Target, a peptidase A1 domain-containing protein: MAAHVFYNVFTIQATIPFDFSKPNAAMPFSDYISTSVKIQSDSGAISGSYTPIIDTGSCGFVISAADLSDWTQDDASGHPEGWEFLSSSKILYTGHWIPKDIYFTNAKVEVKARIPILAVETKTHCPTYNRTADNGLCPTPASAIPMPTGIRLMGVGFGREHDGMPQGTPDKNAFINIQTINGVNVTGNPNFRSGFILSKDGVTVGLTAENTAGMDFTKLAMREEPADARDWAQVEGCMSVDGSKSFTGPALIDTGISQMYMTLPLGTKVNRTSPPVLDDGSVVEIKIGPSADGKYISSENFTVGDTNGMDQGVVPSSVRLTLADPAKNAPHFNTGRHFLRKWNIAFDSDGGYFGLARTG

Starting minibinder: MKYKLKQVPDPYSINPSDYLFELRDEDDPDNVTKIYFWDADPDGYSDDVQVIIVTSDGELEEFQIPISEFQKILPILQKEASK

Structure prediction before any mutation:
């Protein structure tokens, strides 16, 4: 059902541009997207300046403790222990959650968020990590690096608890915890709607009549007994391969990868001569955001391996396919970042809506 | 008939957390069985490991095992492959 959401009373917004690299300048979303930030402690001390990766596939600003100039073990010990496991890379970050002010320094007007950051004290490669049993401790690490440098990953996703990130709660997402825009407090302001739009040009914080014009919205499910009322479930989608019947499940639009991940039931007929990927020439159809009339607010199809489509369309670099018992692992998909070449996405954290607009 | 296990790079993996082993018939260089162990769900809905076995004649078998079983198997395979 397309939600009937009125943004006409909301007027406060700011755009945070990306820090483009050469691949992204020539072809949007060819590589990781990033922005520029300054991090500041409550004391007024500058922790540093960074260009973190913006990752819709995780939640929480994960940064090396060794790169925070005001970090000390004694201070960190006074804050909650924390971890984040990145399921696709099998990397476990451990450290402490420390509240910081985050200033977006690429923005034309000053934009400040306030979130706990995960100040990482150990980076562990844990290929055998068990998400339900290990609780932030790798029993058989392949490697462990104390006080690593160079980690700067700004996770801005939602509904990620199932992915080994139970601490990746809404209070950790910088784009929905904006405190001031151009020096004006927006927390609790009736003209500010908490949320963001991700486009090829950057991230716009604050949903308004102007910036939501032309977008269609779908209502997100509320999670069972959430500790934070903004802890919305992932958007639903629908997928098929080579004219198969359609399968429904959660959809993730993930800026962190260029591949598509897809899980379909055992017995689905697919073309794979070189597992674990779909063969070139396979046709994939995806739909995201169910509407009230049984349709979807977005629909795309592509042919795997179509290099012309990669210049102007949503073709991922590959489709990694898992065939699984649906009683144990129900269908779902992750588009990767190439989807954003043709689609702007929006998250309304106040109302629990997900928005989509095709851009060409 | 003598067989040798080797761990080789997985050409479809973007990280070192996926594993590929080749079981090679030392008497027949065309008789290679490939055994993939990779994350059944890189998006984190399942902890299972996908096992995919591809024989030299193109027969494919796939199934999932619990991560707890993979934890037991992986070091045995890696030790054997290092010989």
């Amino acid at each position: 059902m397309a939600a009937h959401v009125f943004y006409n009373v909301f007027t406060i917004q700011a755009t945070i541009p990306f820090d483009f690299s050469k691949p992204n300048a020539a072809m949007p979303f060819s590589d990781y997207i990033s922005t520029s930030v300054k991090i500041q402690s409550d004391s007024g001390a500058i922790s540093g300046s960074y260009t973190p990766i913006i990752d819709t596939g995780s939640c929480g600003f994960v940064i090396s403790a060794a790169d925070l100039s005001d970090w000390t073990q004694d201070d960190a010990s006074g804050h909650p222990e924390g971890w984040e496991f990145l399921s696709s890379s099998k990397i476990l970050y451990t450290g402490h959650w420390i509240p910081k002010d985050i200033y977006f320094t690429n923005a034309k007007v000053e934009v400040k968020a306030r979130i706990p950051i995960l100040a990482v004290e150990t980076k562990t490669h844990c290929p055998t990590y068990n998400r339900t049993a290990d609780n932030g401790l790798c029993p058989t690490p392949a490697s462990a690096i104390p006080m690593p440098t160079g980690i700067r990953l700004m996770g801005v996703g939602f509904g990620r608890e199932h992915d080994g990130m139970p601490q990746g709660t809404p209070d950790k997402n910088a784009f929905i915890n904006i405190q001031t825009i151009n020096g004006v407090n927006v927390t609790g302001n009736p003209n500010f709607r908490s949320g963001f739009i991700l486009s090829k040009d950057g991230v716009t914080v604050g949903l308004t009549a102007e910036n939501t014009a032309g977008m269609d919205f779908t209502k997100l499910a509320m999670r069972e007994e959430p500790a934070d009322a903004r802890d919305w479930a992932q958007v639903e989608g629908c997928m098929s391969v080579d004219g198969s019947k359609s399968f429904t499940g959660p959809a993730l639009i993930d800026t962190g990868i260029s591949q598509m991940y897809m899980t379909l039931p055992l017995g689905t007929k697919v073309n794979r001569t070189s597992p674990p990927v779909l063969d070139d020439g396979s046709v994939v159809e995806i739909k995201i955001g169910p509407s009230a009339d049984g349709k979807y607010i977005s629909s795309e199809n592509f042919t795997v391996g179509d290099t012309n489509g990669m210049d102007q369309g949503v073709v991922p670099s590959s489709v990694r396919l898992t065939l699984a018992d649906p009683a144990k692992n129900a269908p779902h998909f992750n588009t990767g970042r190439h989807f954003l070449r043709k689609w702007n996405i929006a998250f309304d954290s106040d109302g629990g809506y997900f928005g989509l607009a095709r851009t060409g | 008939m003598k067989y040798k296990l080797k761990q080789v790079p997985d050409p479809y993996s973007i990280n070192p957390s996926d594993y590929l082993f080749e079981l090679r018939d030392e008497d027949d260089p065309d008789n290679v069985t490939k055994i993939y162990f990779w994350d059944a769900d890189p998006d984190g809905y399942s902890d299972d490991v996908q096992v995919i076995i591809v024989t030299s004649d193109g027969e494919l078998e796939e199934f999932q095992i619990p991560i707890s079983e993979f934890q037991k198997i992986l070091p045995i395979l890696q030790k054997e492959a290092s010989k």

All structures and effects described here come from computation, not experiment.

## Candidate 1

Q: Binder loop residue Ala40 makes a backbone hydrogen bond to target Thr322. Does p.Ala40Pro weaken or strengthen the predicted association?

A: Neither, so the parent sequence, our best design so far, stands. Proline keeps that bond, adds one to target Thr263 and packs on Thr322, which suggests the loop accommodates its rigid ring.

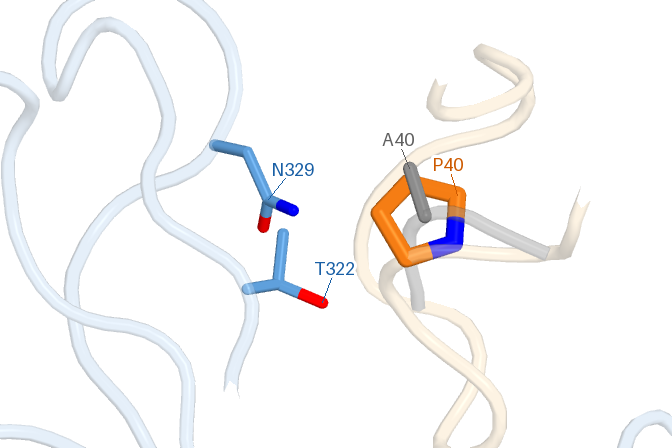
The p.Ala40Pro site near target Thr322 and Asn329, with the old side chain gray, the new one orange and target residues blue. Each close-up shows one of several predicted models, with close polar atoms joined by dashes; a bond that most other predictions lack is treated as absent in the text.

## Candidate 2

Q: Ile67, in the binder's helix, packs against target Thr128 and Asn130. Is p.Ile67Lys expected to increase affinity?

A: No change is expected, and the parent stays. Lysine still touches Thr128 and bonds to the target's Tyr129 backbone, but sits near target Lys90. Repulsion may cancel the new bond's benefit.

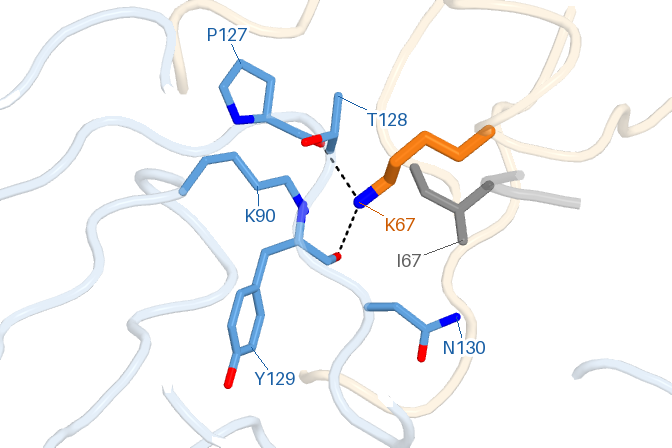
The p.Ile67Lys site with target Lys90, Thr128, Tyr129 and Asn130.

## Candidate 3

Q: In the binder's loops, Tyr12 lies along target Ser274 to Val277, Asp18 forms a salt bridge with target Arg320, and Ala40 bonds to Thr322. With p.Tyr12Phe + p.Asp18Ser + p.Ala40Pro, does the binder hold on any differently?

A: Not really, by prediction, so the parent remains. Phe12 keeps target Pro276 and Val277, Ser18 only grazes Arg320, and Pro40 retains the backbone bond. The tyrosine hydroxyl and the salt bridge seem dispensable, at least in this combination.

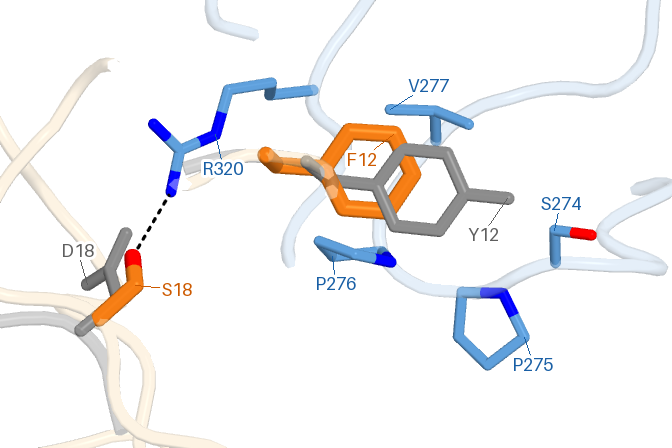
The p.Tyr12Phe and p.Asp18Ser sites with target Ser274 to Val277 and Arg320.

## Candidate 4

Q: Binder loop residue Pro16 rests on target His125, strand residue Arg24 has no stable target contact, and Ile67 touches target Thr128 and Asn130. What does p.Pro16Glu + p.Arg24Ile + p.Ile67Lys do to affinity?

A: It raises predicted affinity, and this becomes the parent. Lys67 packs on Thr128 and bonds to the backbone of target Pro127 and Tyr129, while Glu16 and Ile24 make no lasting target contact. Binder Tyr12 and Ile14 newly engage target Arg320, and binder Tyr36 meets target Pro276. Lys67 alone was neutral, so no single replacement can take the credit.

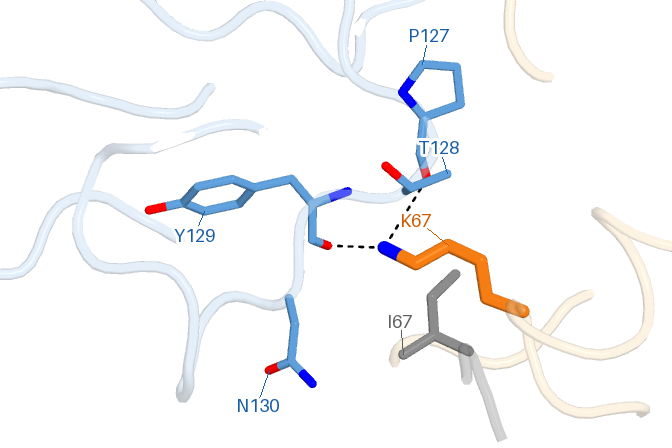
The p.Ile67Lys site with target Pro127 to Asn130.

## Candidate 5

Q: Binder Ala40 bonds to target Thr322. On the binder's strands, Ile52 packs on target Pro276, which Leu60 just brushes. Does p.Ala40Ile + p.Ile52Asp + p.Leu60Ile gain or lose affinity?

A: It is predicted to lose a great deal and is dropped. No reliable bound arrangement emerges. A charge against Pro276 or crowding at position 40 could be responsible, but the replacements cannot be separated.

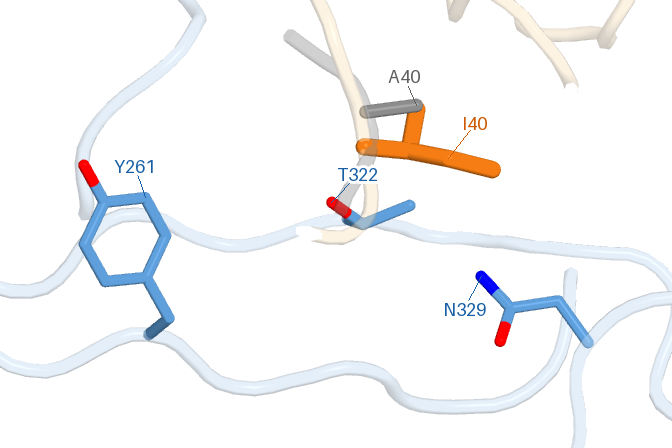
The p.Ala40Ile site with target Tyr261, Thr322 and Asn329.

## Candidate 6

Q: Gln64, on a binder strand, hydrogen-bonds to the backbone of target Leu323. Does p.Gln64Leu weaken or strengthen the association?

A: It strengthens the modelled association and is carried forward. Leucine gives up the bond and packs on target Ala324. Covering this small nonpolar residue is probably worth more than a hydrogen bond that water could also supply.

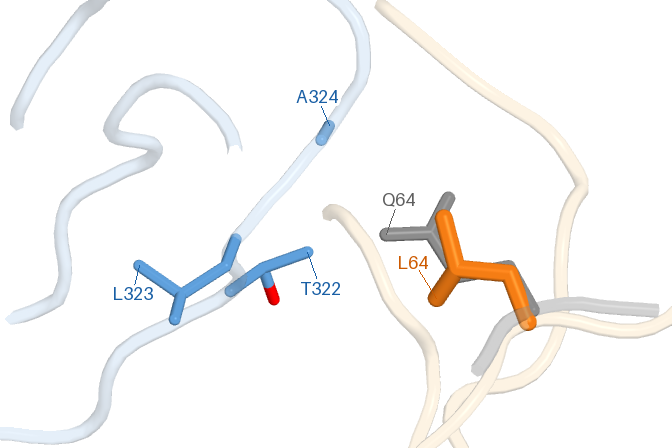
The p.Gln64Leu site with target Thr322, Leu323 and Ala324.

## Candidate 7

Q: Binder Lys67 touches target Thr128 and bonds to the Tyr129 backbone. Is p.Lys67Leu expected to increase affinity?

A: Yes, an increase is expected, and Leu67 joins the parent. It packs on target Thr128 and Asn130. Isoleucine touched the same residues yet only tied with lysine earlier, so leucine's shape may matter more than simply being nonpolar.

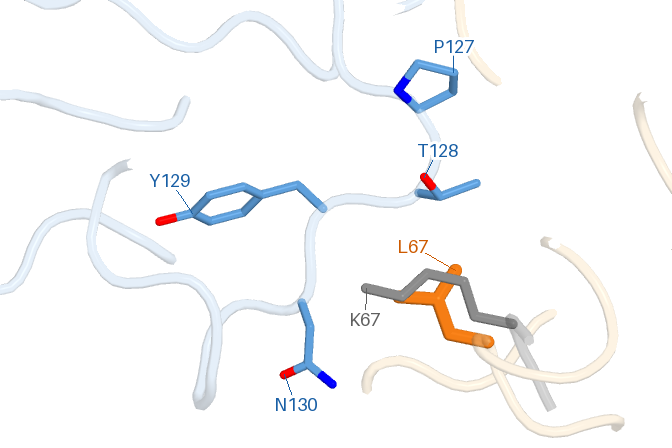
The p.Lys67Leu site with target Pro127 to Asn130.

## Candidate 8

Q: Binder loop residue Pro42 packs on target Tyr261 and makes a backbone bond to target Ser87. If we swap in p.Pro42Asn, does the binder hold on any differently?

A: Yes, its predicted hold is far weaker, so proline stays. The complex cannot be modelled with confidence. Proline probably both stiffens the loop and offers a nonpolar face to the aromatic ring, which asparagine would do poorly.

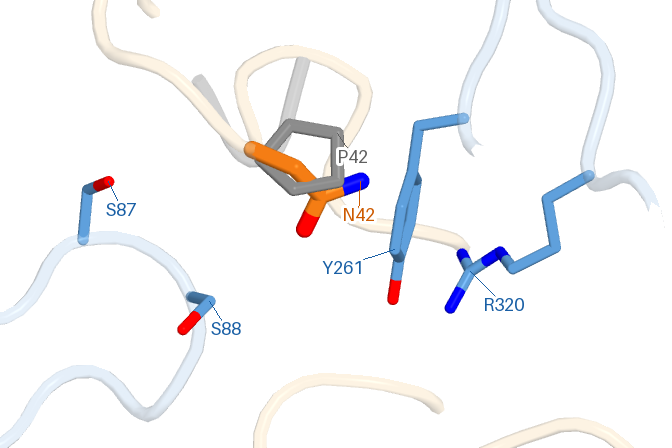
The p.Pro42Asn site with target Ser87, Ser88, Tyr261 and Arg320.

## Candidate 9

Q: Tyr36, on a binder strand, lies against target Pro276. What does p.Tyr36Val do to affinity?

A: It sharply lowers predicted affinity and is discarded. Valine makes no consistent target contact, and binder Tyr12 loses target Gln259, Pro275 and Ser318. Aromatic rings pack well on proline, and valine is probably too short to substitute.

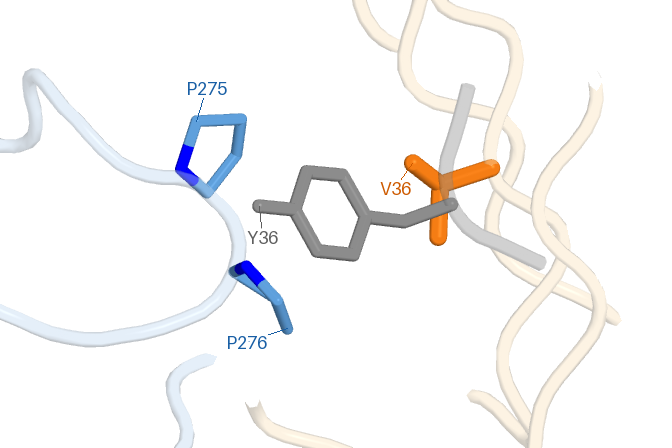
The p.Tyr36Val site with target Pro275 and Pro276.

## Candidate 10

Q: Binder Ile14 packs on target Arg320, Glu16 skims target Ser88 and His125, and Leu67 rests on target Thr128 and Asn130. Does p.Ile14Glu + p.Glu16Pro + p.Leu67Ile gain or lose affinity?

A: A large loss is computed, and the parent stands. Glu14 turns to target Ser258 and Gln259, Pro16 has no steady partner, and Ile67 keeps leucine's contacts. Binder Tyr12 also loses its bond to Arg320. Disengaging from that arginine may be costly, though no replacement is isolated.

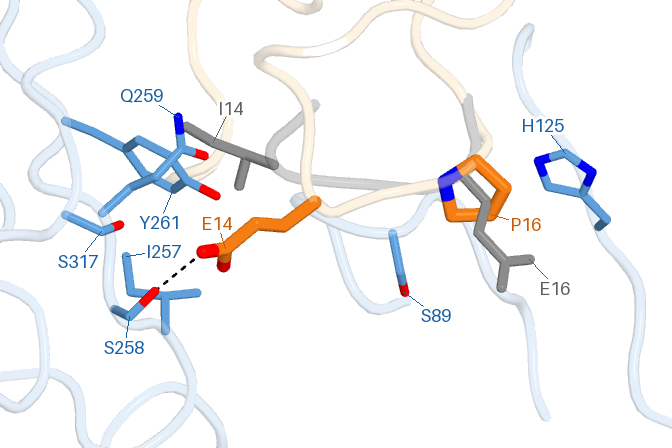
The p.Ile14Glu and p.Glu16Pro sites with target Ser89, His125, Ser258 and Gln259.

## Candidate 11

Q: Binder Leu60 now packs against target Arg272 and Pro276. Does p.Leu60Glu weaken or strengthen the association?

A: It greatly weakens the predicted association, leaving no trustworthy binding geometry, and leucine is kept. Although glutamate could pair with arginine, this position seems to need nonpolar packing on the proline and the arginine's carbon chain.

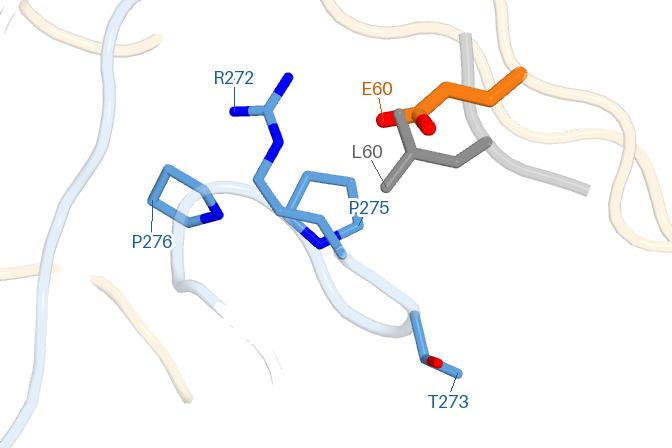
The p.Leu60Glu site with target Arg272, Thr273, Pro275 and Pro276.

## Candidate 12

Q: Binder loop residue Ser13 makes only glancing contact with target Gln259 and Arg320. Is p.Ser13Asp expected to increase affinity?

A: No; a large decrease is expected, so serine stays. Aspartate finds no stable partner, and binder Tyr12 and Ile14 both let go of Arg320. The replacement may reshape the loop that positions them.

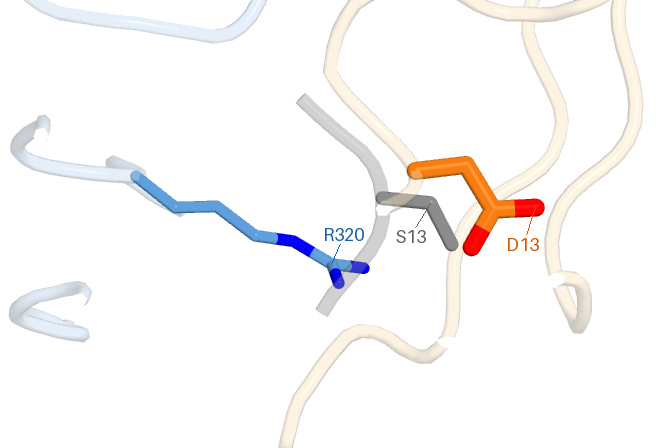
The p.Ser13Asp site with target Arg320.

## Candidate 13

Q: Glu62, on a binder strand, forms a salt bridge with target Arg272. With p.Glu62Gln, does the binder hold on any differently?

A: Yes, it loses some hold in the prediction, and glutamate is retained. Glutamine hydrogen-bonds to Arg272 and the target's Leu323 backbone. Since the side chains are similar in size, the missing charge is the likely cause.

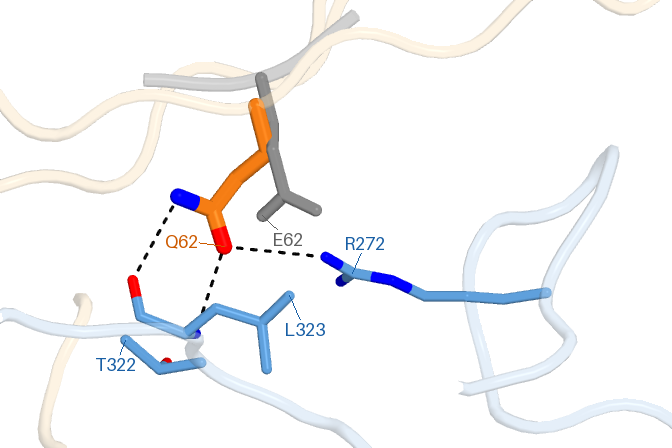
The p.Glu62Gln site with target Arg272, Thr322 and Leu323.

## Candidate 14

Q: Binder Ile14 packs on target Arg320, and Ala40 bonds to target Tyr261 and Thr322. Binder loop residue Asp43 bonds to target His162 and Asn334, despite lying near the like-charged Asp254. What does p.Ile14Glu + p.Ala40Pro + p.Asp43Ser do to affinity?

A: It lowers predicted affinity steeply and is not adopted. Glu14 again faces target Ser258 and Gln259, Pro40 packs on Thr322 without the bonds, and Ser43 merely brushes target His332. Pro40 was tolerated earlier, so suspicion falls on the other replacements, without proof against either.

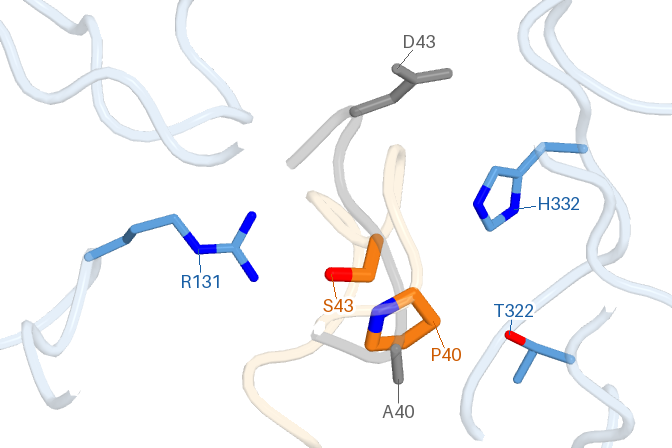
The p.Asp43Ser and p.Ala40Pro sites with target Arg131, Thr322 and His332, the old binder overlaid on the new pose.

## What the predictions favor

Candidate 7 is the overall best, with far better predicted binding than the start. It carries p.Pro16Glu + p.Arg24Ile + p.Gln64Leu + p.Ile67Leu.

Final sequence: MKYKLKQVPDPYSINESDYLFELIDEDDPDNVTKIYFWDADPDGYSDDVQVIIVTSDGELEEFLIPLSEFQKILPILQKEASK

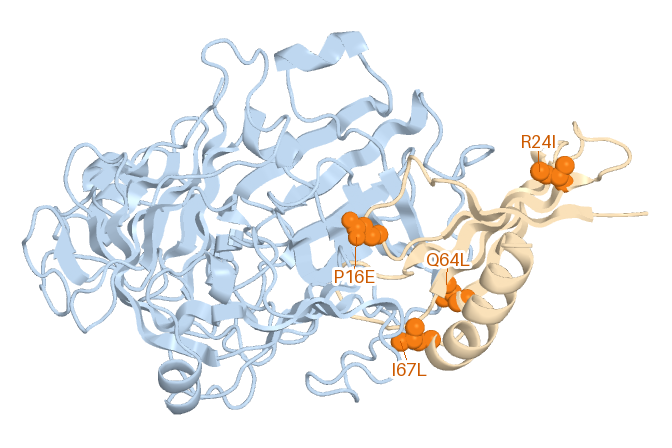
The final complex, with the target pale blue, the binder pale orange and side chains that differ from the start as orange spheres.

The predictions favor nonpolar cover for target Pro276, supplied by binder Tyr36, Trp38, Ile52 and Leu60. They also favor leucine at binder position 64 against target Ala324, leucine at 67 against target Thr128 and Asn130, proline at 42 against target Tyr261, and a negative charge at 62 facing target Arg272.

Binder Asp39, Asp41, Asp43 and Asp47 form a polar network with target Lys90, Arg131, His332 and Asn334, though none was tested alone. Binder positions 12 to 14 appear to work best as an aromatic residue, serine and isoleucine beside target Arg320.

The models argue against shrinking Tyr36, loosening the loop at Pro42 or neutralizing Glu62. They also warn against adding an acid just because a target arginine is near: binder positions 13 and 60 each fare far worse with one, as do both combinations containing Glu14.